The target is a CENP-V/GFA domain-containing protein from Venturiales.

Target sequence: MPESKTYTGGCHCGANKFSIPISPPLDSPEQNLMNCNCSICARNGYIFIFTSEDAFDWKSGGFSSMTEYKFKTGKFKHYFCPTCGTSVCVNAEGMGVGLNVRTIDDIDVGSLKITKTYDGKSI

Starting minibinder sequence: QYYSASEAYEIMFMLAMQFMALLEEPEPDEEKLRRALEIAEEYADIFERQGLSRIASRLRRLVAEVYEALRQ

In silico complex, binder last:
Amino acid sequence: MPESKTYTGGCHCGANKFSIPISPPLDSPEQNLMNCNCSICARNGYIFIFTSEDAFDWKSGGFSSMTEYKFKTGKFKHYFCPTCGTSVCVNAEGMGVGLNVRTIDDIDVGSLKITKTYDGKSI
Amino acid sequence: QYYSASEAYEIMFMLAMQFMALLEEPEPDEEKLRRALEIAEEYADIFERQGLSRIASRLRRLVAEVYEALRQ
């Protein structure tokens, strides 16, 4: 079975903090992270790992405590902390959550393997 | 072929994005939409056989929602 590692993360000010299992671990050679070239993803520097809403174990705040910005069809919701502005995730209303790995604690983002680019600009 | 839960959510997320983009066009491309629906149903079958039944069920619900949107 794939290895799993539990990470903590959240917005800079701490109002929205979570714990989440990720499999394989973020620094595993088998992990393939994704970015998206659409304007909102580019502006926020999103690097995505995909999960579900119920995988989050919120230690403070959560989806109801963050500001929601609907884009495209309104089915995709960018969540950010209203206090510090940290861009946490994009939620597709039950169809998956793209978590911004930049919000995960104690990782070397520059060493992560981004092997996929979604072309959101041409949609 | 084996998909992790993360990969399955990625696929479902991307399919949802594709459906929304296609349905928002003034004149939806029926061929692209049909192909995306076929692909989504194939993934739902794969996920179910692999034991990702909750994800498969959510993906099938997405397909049903697209069909419902087409009728309205």

All structures here are computed, and each effect on binding is a prediction from the modelled interface rather than a measurement.

## Mutant 1: M20D

The starting design is our first parent sequence. Its Met20, in helix 1, rests against the target's Thr73, Lys75 and Phe76. Binding-wise, the M20D variant is predicted to be improved.

Asp20 still touches Thr73 and Phe76, and it adds a hydrogen bond to Thr73 and a salt bridge with Lys75. A short carboxylate probably suits this partly polar site better than methionine does. M20D joins the parent sequence.

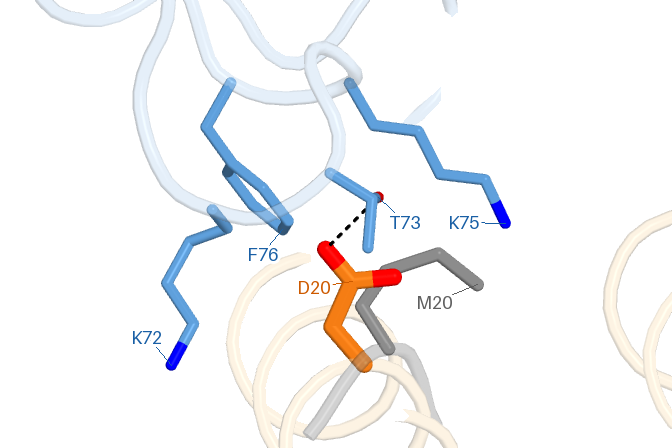
M20D beside target Lys72, Thr73, Lys75 and Phe76, with the old side chain gray, the new one orange and target residues blue. Here and below, any dashes link polar atoms that lie close in one sampled model; the discussion ignores those that don't recur across predictions.

## Mutant 2: E10Y/M12V

Both replacements fall in helix 1. Binder Glu10 lies against target Met34 and Phe50 and pairs with Lys116, while binder Met12 touches target Met95. E10Y/M12V is predicted to destabilize the complex severely.

No reliable binding pose emerges. Tyrosine trades a charge for a bulky ring, and valine is short and less suited to a helix, so either could be responsible. The parent sequence stays.

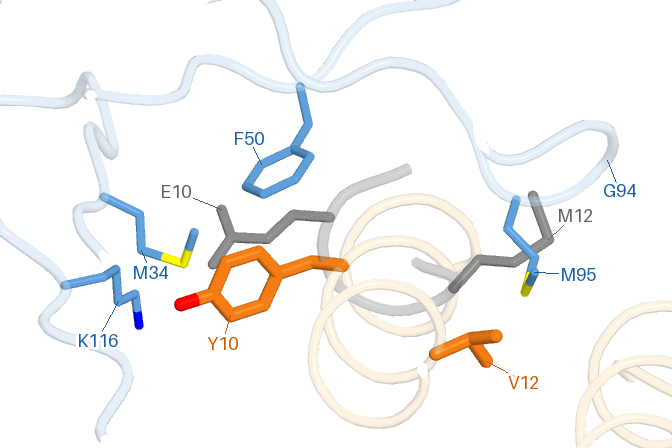
E10Y/M12V with target Met34, Phe50, Gly94, Met95 and Lys116.

## Mutant 3: F13L/M17F/E24D/L62M

Binder Phe13 nestles among the target's Phe50, Phe76, Val90, Ala92 and Gly96, with a backbone hydrogen bond to Met95. Further along helix 1, Met17 touches target Phe76 and Tyr118, and Glu24 hydrogen-bonds to the backbone of Thr73. Leu62, in helix 3, meets target Met95. The computed binding call for this mutant is greatly weakened relative to the parent sequence.

The binder has no dependable placement, and the replacements are dropped. Leucine may underfill the hydrophobic pocket that holds Phe13, but its effect cannot be separated from the others.

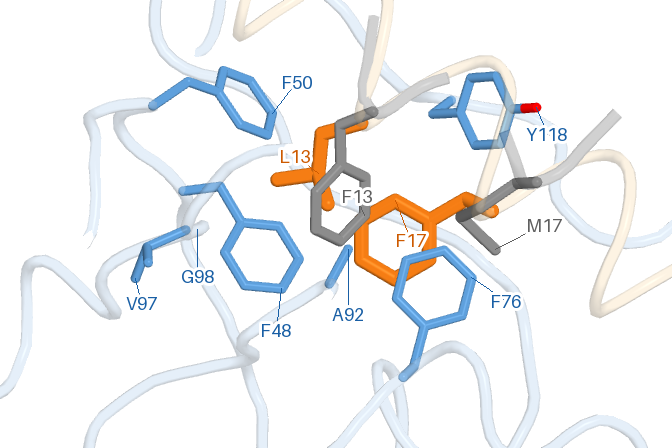
F13L and M17F with target Phe48, Phe50, Phe76, Ala92, Val97, Gly98 and Tyr118.

## Mutant 4: I55T

Ile55 sits in the binder's helix 3 and has no persistent contact with the target. Predicted binding is essentially unchanged by I55T.

Thr55 makes no lasting contact either, which probably explains why a smaller, more polar residue is tolerated. With no gain, Ile55 is kept.

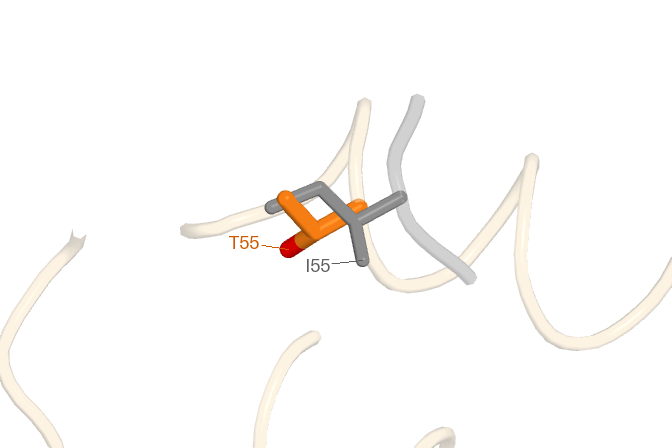
I55T, with no target residue close enough to be drawn.

## Mutant 5: Y9V/F13I/M17D/L62H

Binder Tyr9 covers the target's Thr51, Ser52, Met95 and Gly96. Phe13 occupies the neighboring pocket, Met17 lies on target Phe76 and Tyr118, and Leu62 touches Met95. Together, these replacements are expected to leave the complex far less stable.

No credible pose is found. The aromatic rings at 9 and 13 give way to smaller branched side chains, and a charge arrives where methionine met the target's aromatics. The likely cause is a broad loss of hydrophobic packing. None is retained.

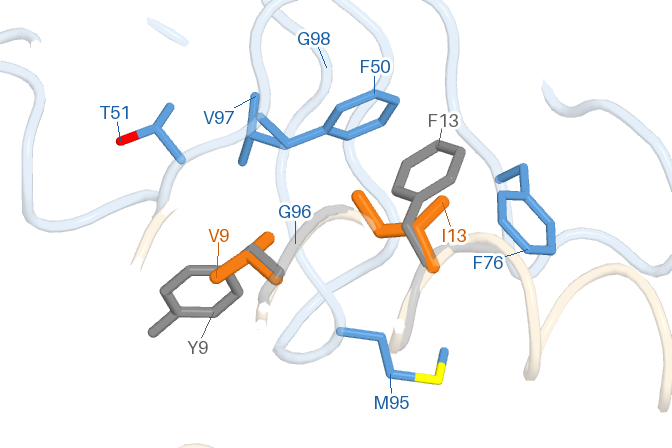
F13I and Y9V laid onto the earlier design's pose, with target Phe50, Thr51, Phe76, Met95, Gly96, Val97 and Gly98.

## Mutant 6: S6L/E24R

These positions lie at opposite ends of the binder's helix 1. Ser6 hydrogen-bonds to the backbone of target Phe50, and Glu24 to that of target Thr73. Relative to the parent sequence, S6L/E24R is predicted to bind much more weakly.

The modelled placement becomes unreliable. Leucine's side chain cannot form a hydrogen bond, and arginine brings positive charge toward the target's Lys72. Either might matter, and both are set aside.

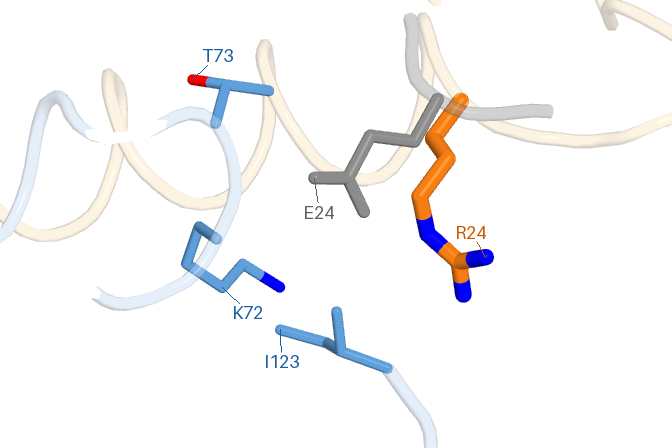
E24R laid onto the earlier design's pose, with target Lys72, Thr73 and Ile123.

## Mutant 7: E10Q/L52Q

Binder Glu10 forms a salt bridge with target Lys116 beside Met34 and Phe50. Leu52, in a binder loop, has no steady partner on the target. In terms of predicted binding, the E10Q/L52Q variant is improved.

Gln10 keeps the packing, hydrogen-bonds to Lys116 and also bonds to the backbone of target Asn32. Binder Glu7 gains a hydrogen bond to Asn32, while Gln52 stays out of contact. An amide both donates and accepts hydrogen bonds, which may suit this site, although neither replacement is tested alone. Both enter the parent sequence.

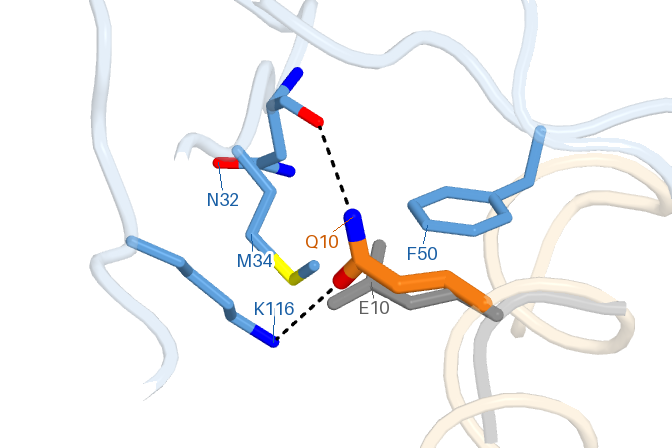
E10Q with target Asn32, Met34, Phe50 and Lys116.

## Mutant 8: Q10L/D20E

Binder Gln10 hydrogen-bonds to target Asn32 and Lys116, and Asp20 interacts with target Thr73, Lys75 and Phe76. The predicted outcome of Q10L/D20E is a strongly destabilized complex.

Leu10 touches Asn32, Phe50 and Lys116 without hydrogen bonding. Glu20 keeps the bond to Thr73 but loses the salt bridge. Elsewhere, binder Ala16 and Arg58 leave target Met95, and binder Arg54 parts from target Asp54. New links from binder Gln18 to target Tyr118 and from binder Glu65 to target Lys75 apparently do not compensate. The parent sequence stands.

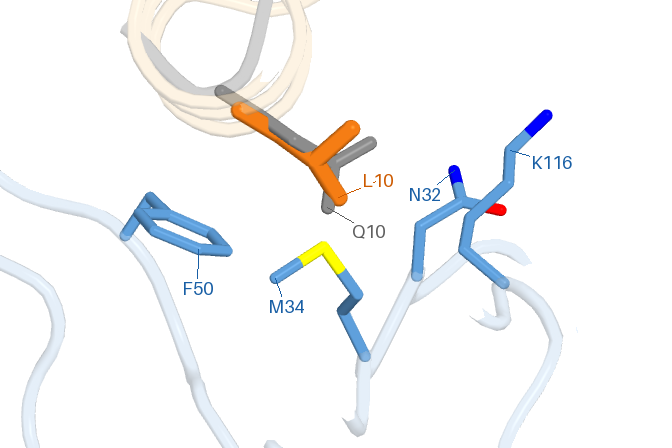
Q10L with target Asn32, Met34, Phe50 and Lys116.

## Mutant 9: E24D

In the current parent sequence, Glu24 only grazes the target's Lys72 and Thr73. For E24D, the computed binding call is about the same.

Asp24 settles against Thr73. Binder Phe13 and Asp20 pick up packing with target Val97 and Lys75, respectively, while binder Arg58 loses Met95. This edge position seems to accept either acid, suggesting that E24D was not the main problem in mutant 3. Glu24 remains.

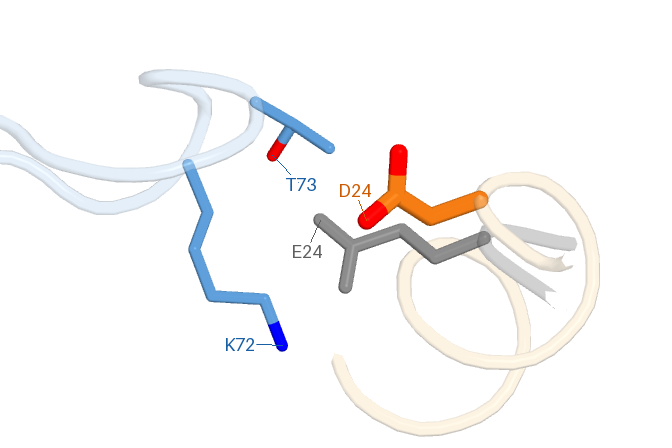
E24D with target Lys72 and Thr73.

## Mutant 10: S4D/Q10D/R54M/L62I

Binder Ser4, in a loop, brushes target Ser23, and Gln10 bonds to target Asn32 and Lys116. In helix 3, Arg54 pairs with the target's Asp54, and Leu62 touches its Met95. Predicted binding for this variant is severely impaired.

No convincing complex forms. Aspartate may be too short to reach Gln10's partners, and methionine cannot make the salt bridge, but the individual costs are unknown. Nothing carries forward.

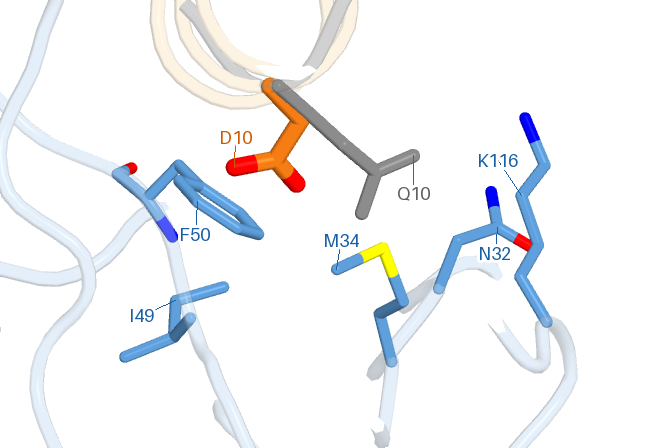
Q10D laid onto the earlier design's pose, with target Asn32, Met34, Ile49, Phe50 and Lys116.

## Mutant 11: E7L/F13T/M14F/R58E

Binder Glu7 hydrogen-bonds to target Asn32, Phe13 fills its pocket, and Met14 lies against target Met34 and Tyr118. Arg58 reaches from helix 3 to target Gly94 and Met95. These replacements are predicted to destabilize the complex greatly.

The pose is again uncertain. Small, polar threonine looks poorly matched to the pocket, and reversing the charge at 58 near target Glu93 could add to the loss. We keep the parent sequence.

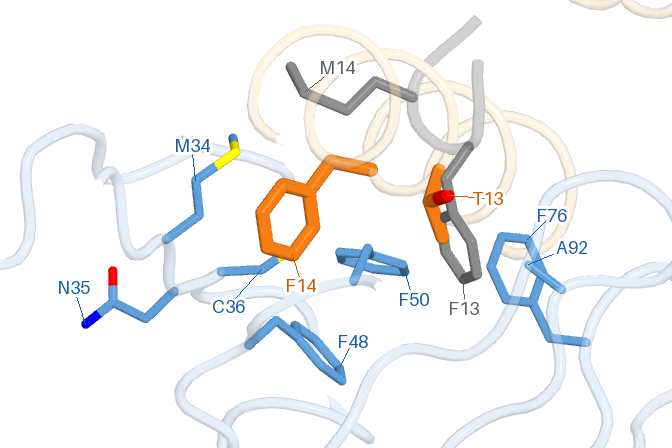
F13T and M14F with target Met34, Asn35, Cys36, Phe48, Phe50, Phe76 and Ala92.

## Mutant 12: M12K

Binder Met12 leans on the target's Met95. With M12K alone, the expected binding is much weaker than that of the parent sequence.

Lys12 still touches Met95 and even adds a hydrogen bond to the backbone of target Gly94, so the contacts do not explain the drop. One possibility is that a charge is costly beside this hydrophobic side chain. An extra hydrogen bond does not guarantee a better design, and Met12 stays.

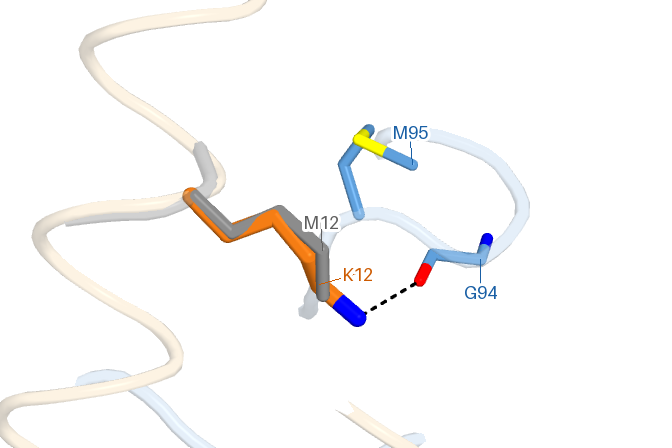
M12K with target Gly94 and Met95.

## Mutant 13: Y9P/R58M

Binder Tyr9 spreads over target Phe50, Thr51, Ser52, Met95 and Gly96, and Arg58 touches target Gly94 and Met95. Binding-wise, Y9P/R58M is modelled as heavily impaired.

The binder shifts. Pro9 has no stable contact, and Met58 retains only Met95. Binder Ser6 and Gln10 lose their bonds to the target backbone, and Met17 leaves target Tyr118, although Glu7 gains a salt bridge with Lys116 and Phe13 gains packing with Met95 and Val97. Proline removes a broad ring and tends to distort helices, making it the likelier culprit. Neither replacement is kept.

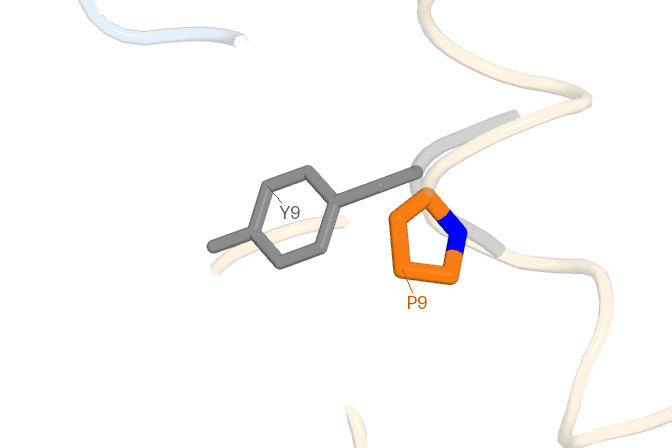
Y9P with the old binder laid onto the new pose and no target residue close enough to be drawn.

## Mutant 14: S6R/M12Y/F13I/D20N

Along the binder's helix 1, Ser6 bonds to the backbone of target Phe50, Met12 touches Met95, Phe13 sits in the pocket, and Asp20 engages Thr73 and Lys75. The computed outcome is a far less stable complex.

No trustworthy pose remains, and the mutant is discarded. Every mutant lacking Phe13 has behaved this way, which suggests that the ring matters, though each carries other replacements too.

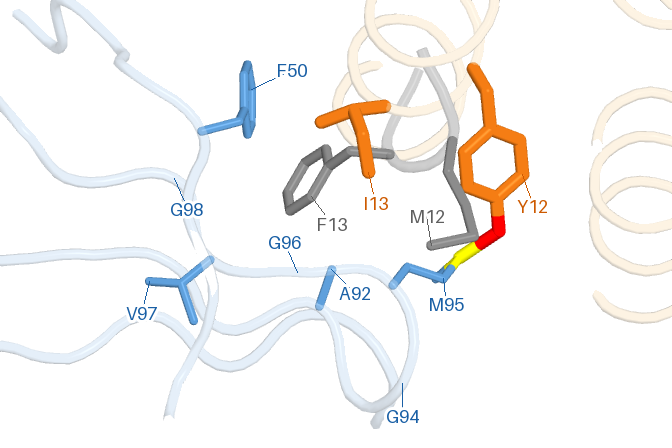
F13I and M12Y with target Phe50, Ala92, Gly94, Met95, Gly96, Val97 and Gly98.

## Mutant 15: S4Y/S6Y

Binder Ser4 makes only a glancing contact with target Ser23, while Ser6 holds the backbone of target Phe50. The predicted call for S4Y/S6Y is sharply weakened binding relative to the parent sequence.

Tyr4 and Tyr6 rest on target Pro2 and Pro24, respectively. The Phe50 bond disappears, as do the links from binder Glu7 to Asn32 and from Asp20 to Lys75, which pairs with binder Glu65 instead. The rings may be too bulky for this end of the helix to seat well. Both serines stay.

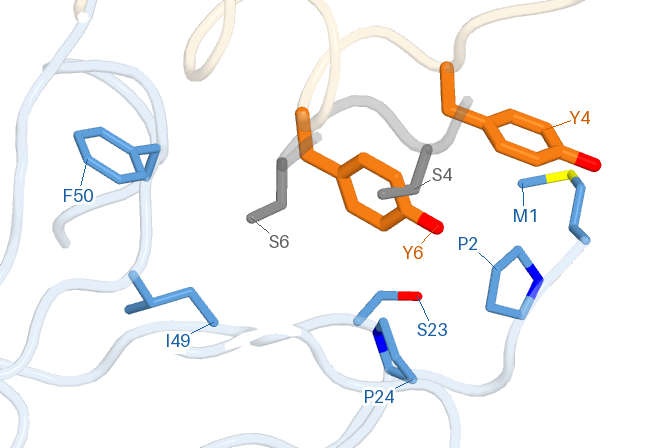
S4Y/S6Y with target Met1, Pro2, Ser23, Pro24, Ile49 and Phe50.

## Mutant 16: A5L/S6Q/M14L/L62F

Binder Ala5 has no regular target contact, and Ser6 bonds to the backbone of target Phe50. Met14 meets target Met34 and Tyr118, and Leu62 meets Met95. Predicted binding for this variant is improved.

Leu5 stays clear of the target, Gln6 hydrogen-bonds to target Gln31, and Leu14 and Phe62 keep their predecessors' partners. Binder Phe13 regains its backbone bond with Met95, and Arg58 bonds to the backbone of target Glu93. Better seating around Met95 may account for the gain, though no single replacement can be credited.

The hydrogen bonds to target Asn32 and the salt bridge between binder Asp20 and Lys75 are lost, so these appear dispensable, as does the Ser6 bond. This mutant becomes the parent sequence.

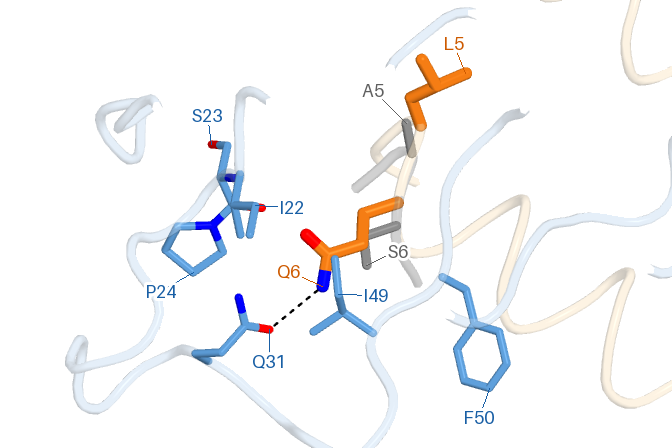
S6Q and A5L with target Ile22, Ser23, Pro24, Gln31, Ile49 and Phe50.

## Mutant 17: A16V

Binder Ala16, in helix 1, sits against target Phe76 and Met95. A16V is predicted to leave the stability of the complex about where it was.

Val16 keeps both partners and reaches target Lys75, but binder Asp20 loses its contact with Phe76. The gain and loss may simply cancel. Ala16 is retained.

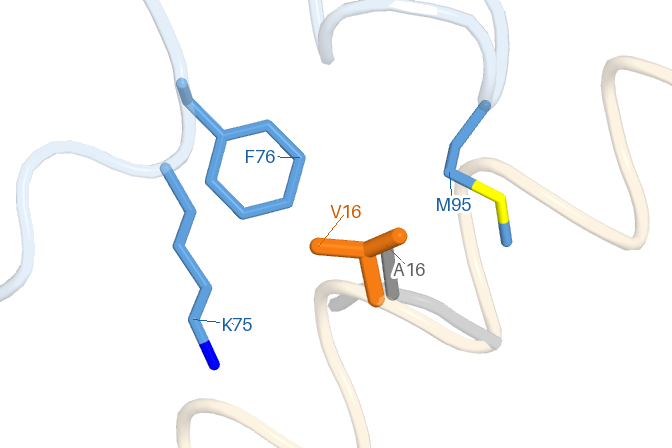
A16V with target Lys75, Phe76 and Met95.

## Mutant 18: A16V/A21H

Binder Ala16 contacts target Phe76 and Met95, while Ala21 scarcely reaches target Ile123. For A16V/A21H, the computed call is little changed from the parent sequence.

Val16 behaves as before, and His21 rests on Ile123. Binder Glu24 swaps target Thr73 for a salt bridge with Lys72, and Asp20 again leaves Phe76. Contacts at this rim seem to be exchanged with little net benefit, and neither replacement is adopted.

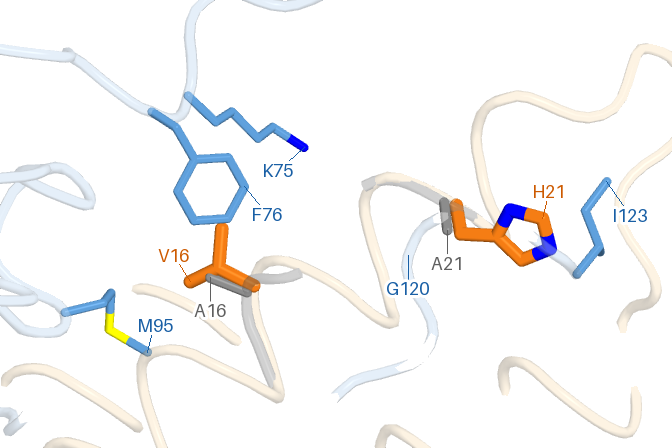
A16V/A21H with target Lys75, Phe76, Met95, Gly120 and Ile123.

## Mutant 19: A69R

Ala69, late in the binder's helix 3, has no consistent contact with the target. Binding-wise, the A69R variant is predicted to be roughly unchanged.

Arg69 comes close to the like charge of target Lys75. Any repulsion appears small, perhaps because both flexible side chains can adjust in solvent. Ala69 stays.

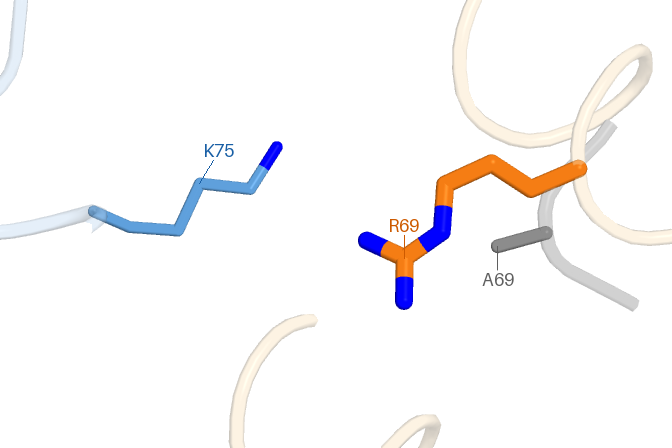
A69R with target Lys75.

## What this target wants

The best design is mutant 16, which carries A5L/S6Q/E10Q/M14L/M20D/L52Q/L62F. It has a confidently modelled interface and is predicted to bind far better than the starting design.

Final sequence: QYYSLQEAYQIMFLLAMQFDALLEEPEPDEEKLRRALEIAEEYADIFERQGQSRIASRLRRFVAEVYEALRQ

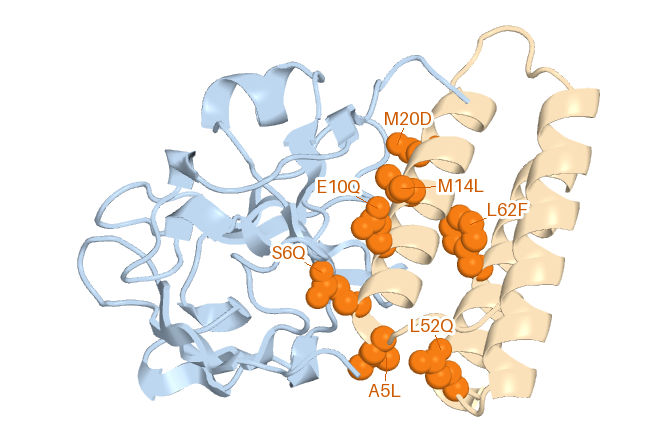
The whole final complex, with the target pale blue, the binder pale orange and side chains that differ from the start as orange spheres.

The predictions favor a hydrophobic face on the binder's helix 1. Phe13 fills the pocket formed by target Phe50, Phe76, Val90, Ala92, Gly96 and Val97, with Tyr9 covering the adjacent surface. Binder Leu14 and Met17 meet target Tyr118 and, respectively, Met34 and Phe76. Met12, Ala16 and Phe62 supply nonpolar side chains around target Met95.

Around this center, the favored binder residues are polar: glutamine at 6 toward target Gln31, glutamine at 10 beside Phe50, and aspartate at 20 toward Thr73. From helix 3, Arg54 pairs with target Asp54, and Arg58 bonds to the backbone of Glu93. Binder positions 16, 21, 24, 55 and 69 tolerate the replacements tried without a clear predicted gain.

The clearest thing to avoid is lysine at binder position 12, which is strongly disfavored on its own. The predictions also argue against giving up the rings at 9 and 13, placing tyrosines at 4 and 6, or putting leucine, tyrosine or aspartate at 10, although those warnings all come from combined replacements.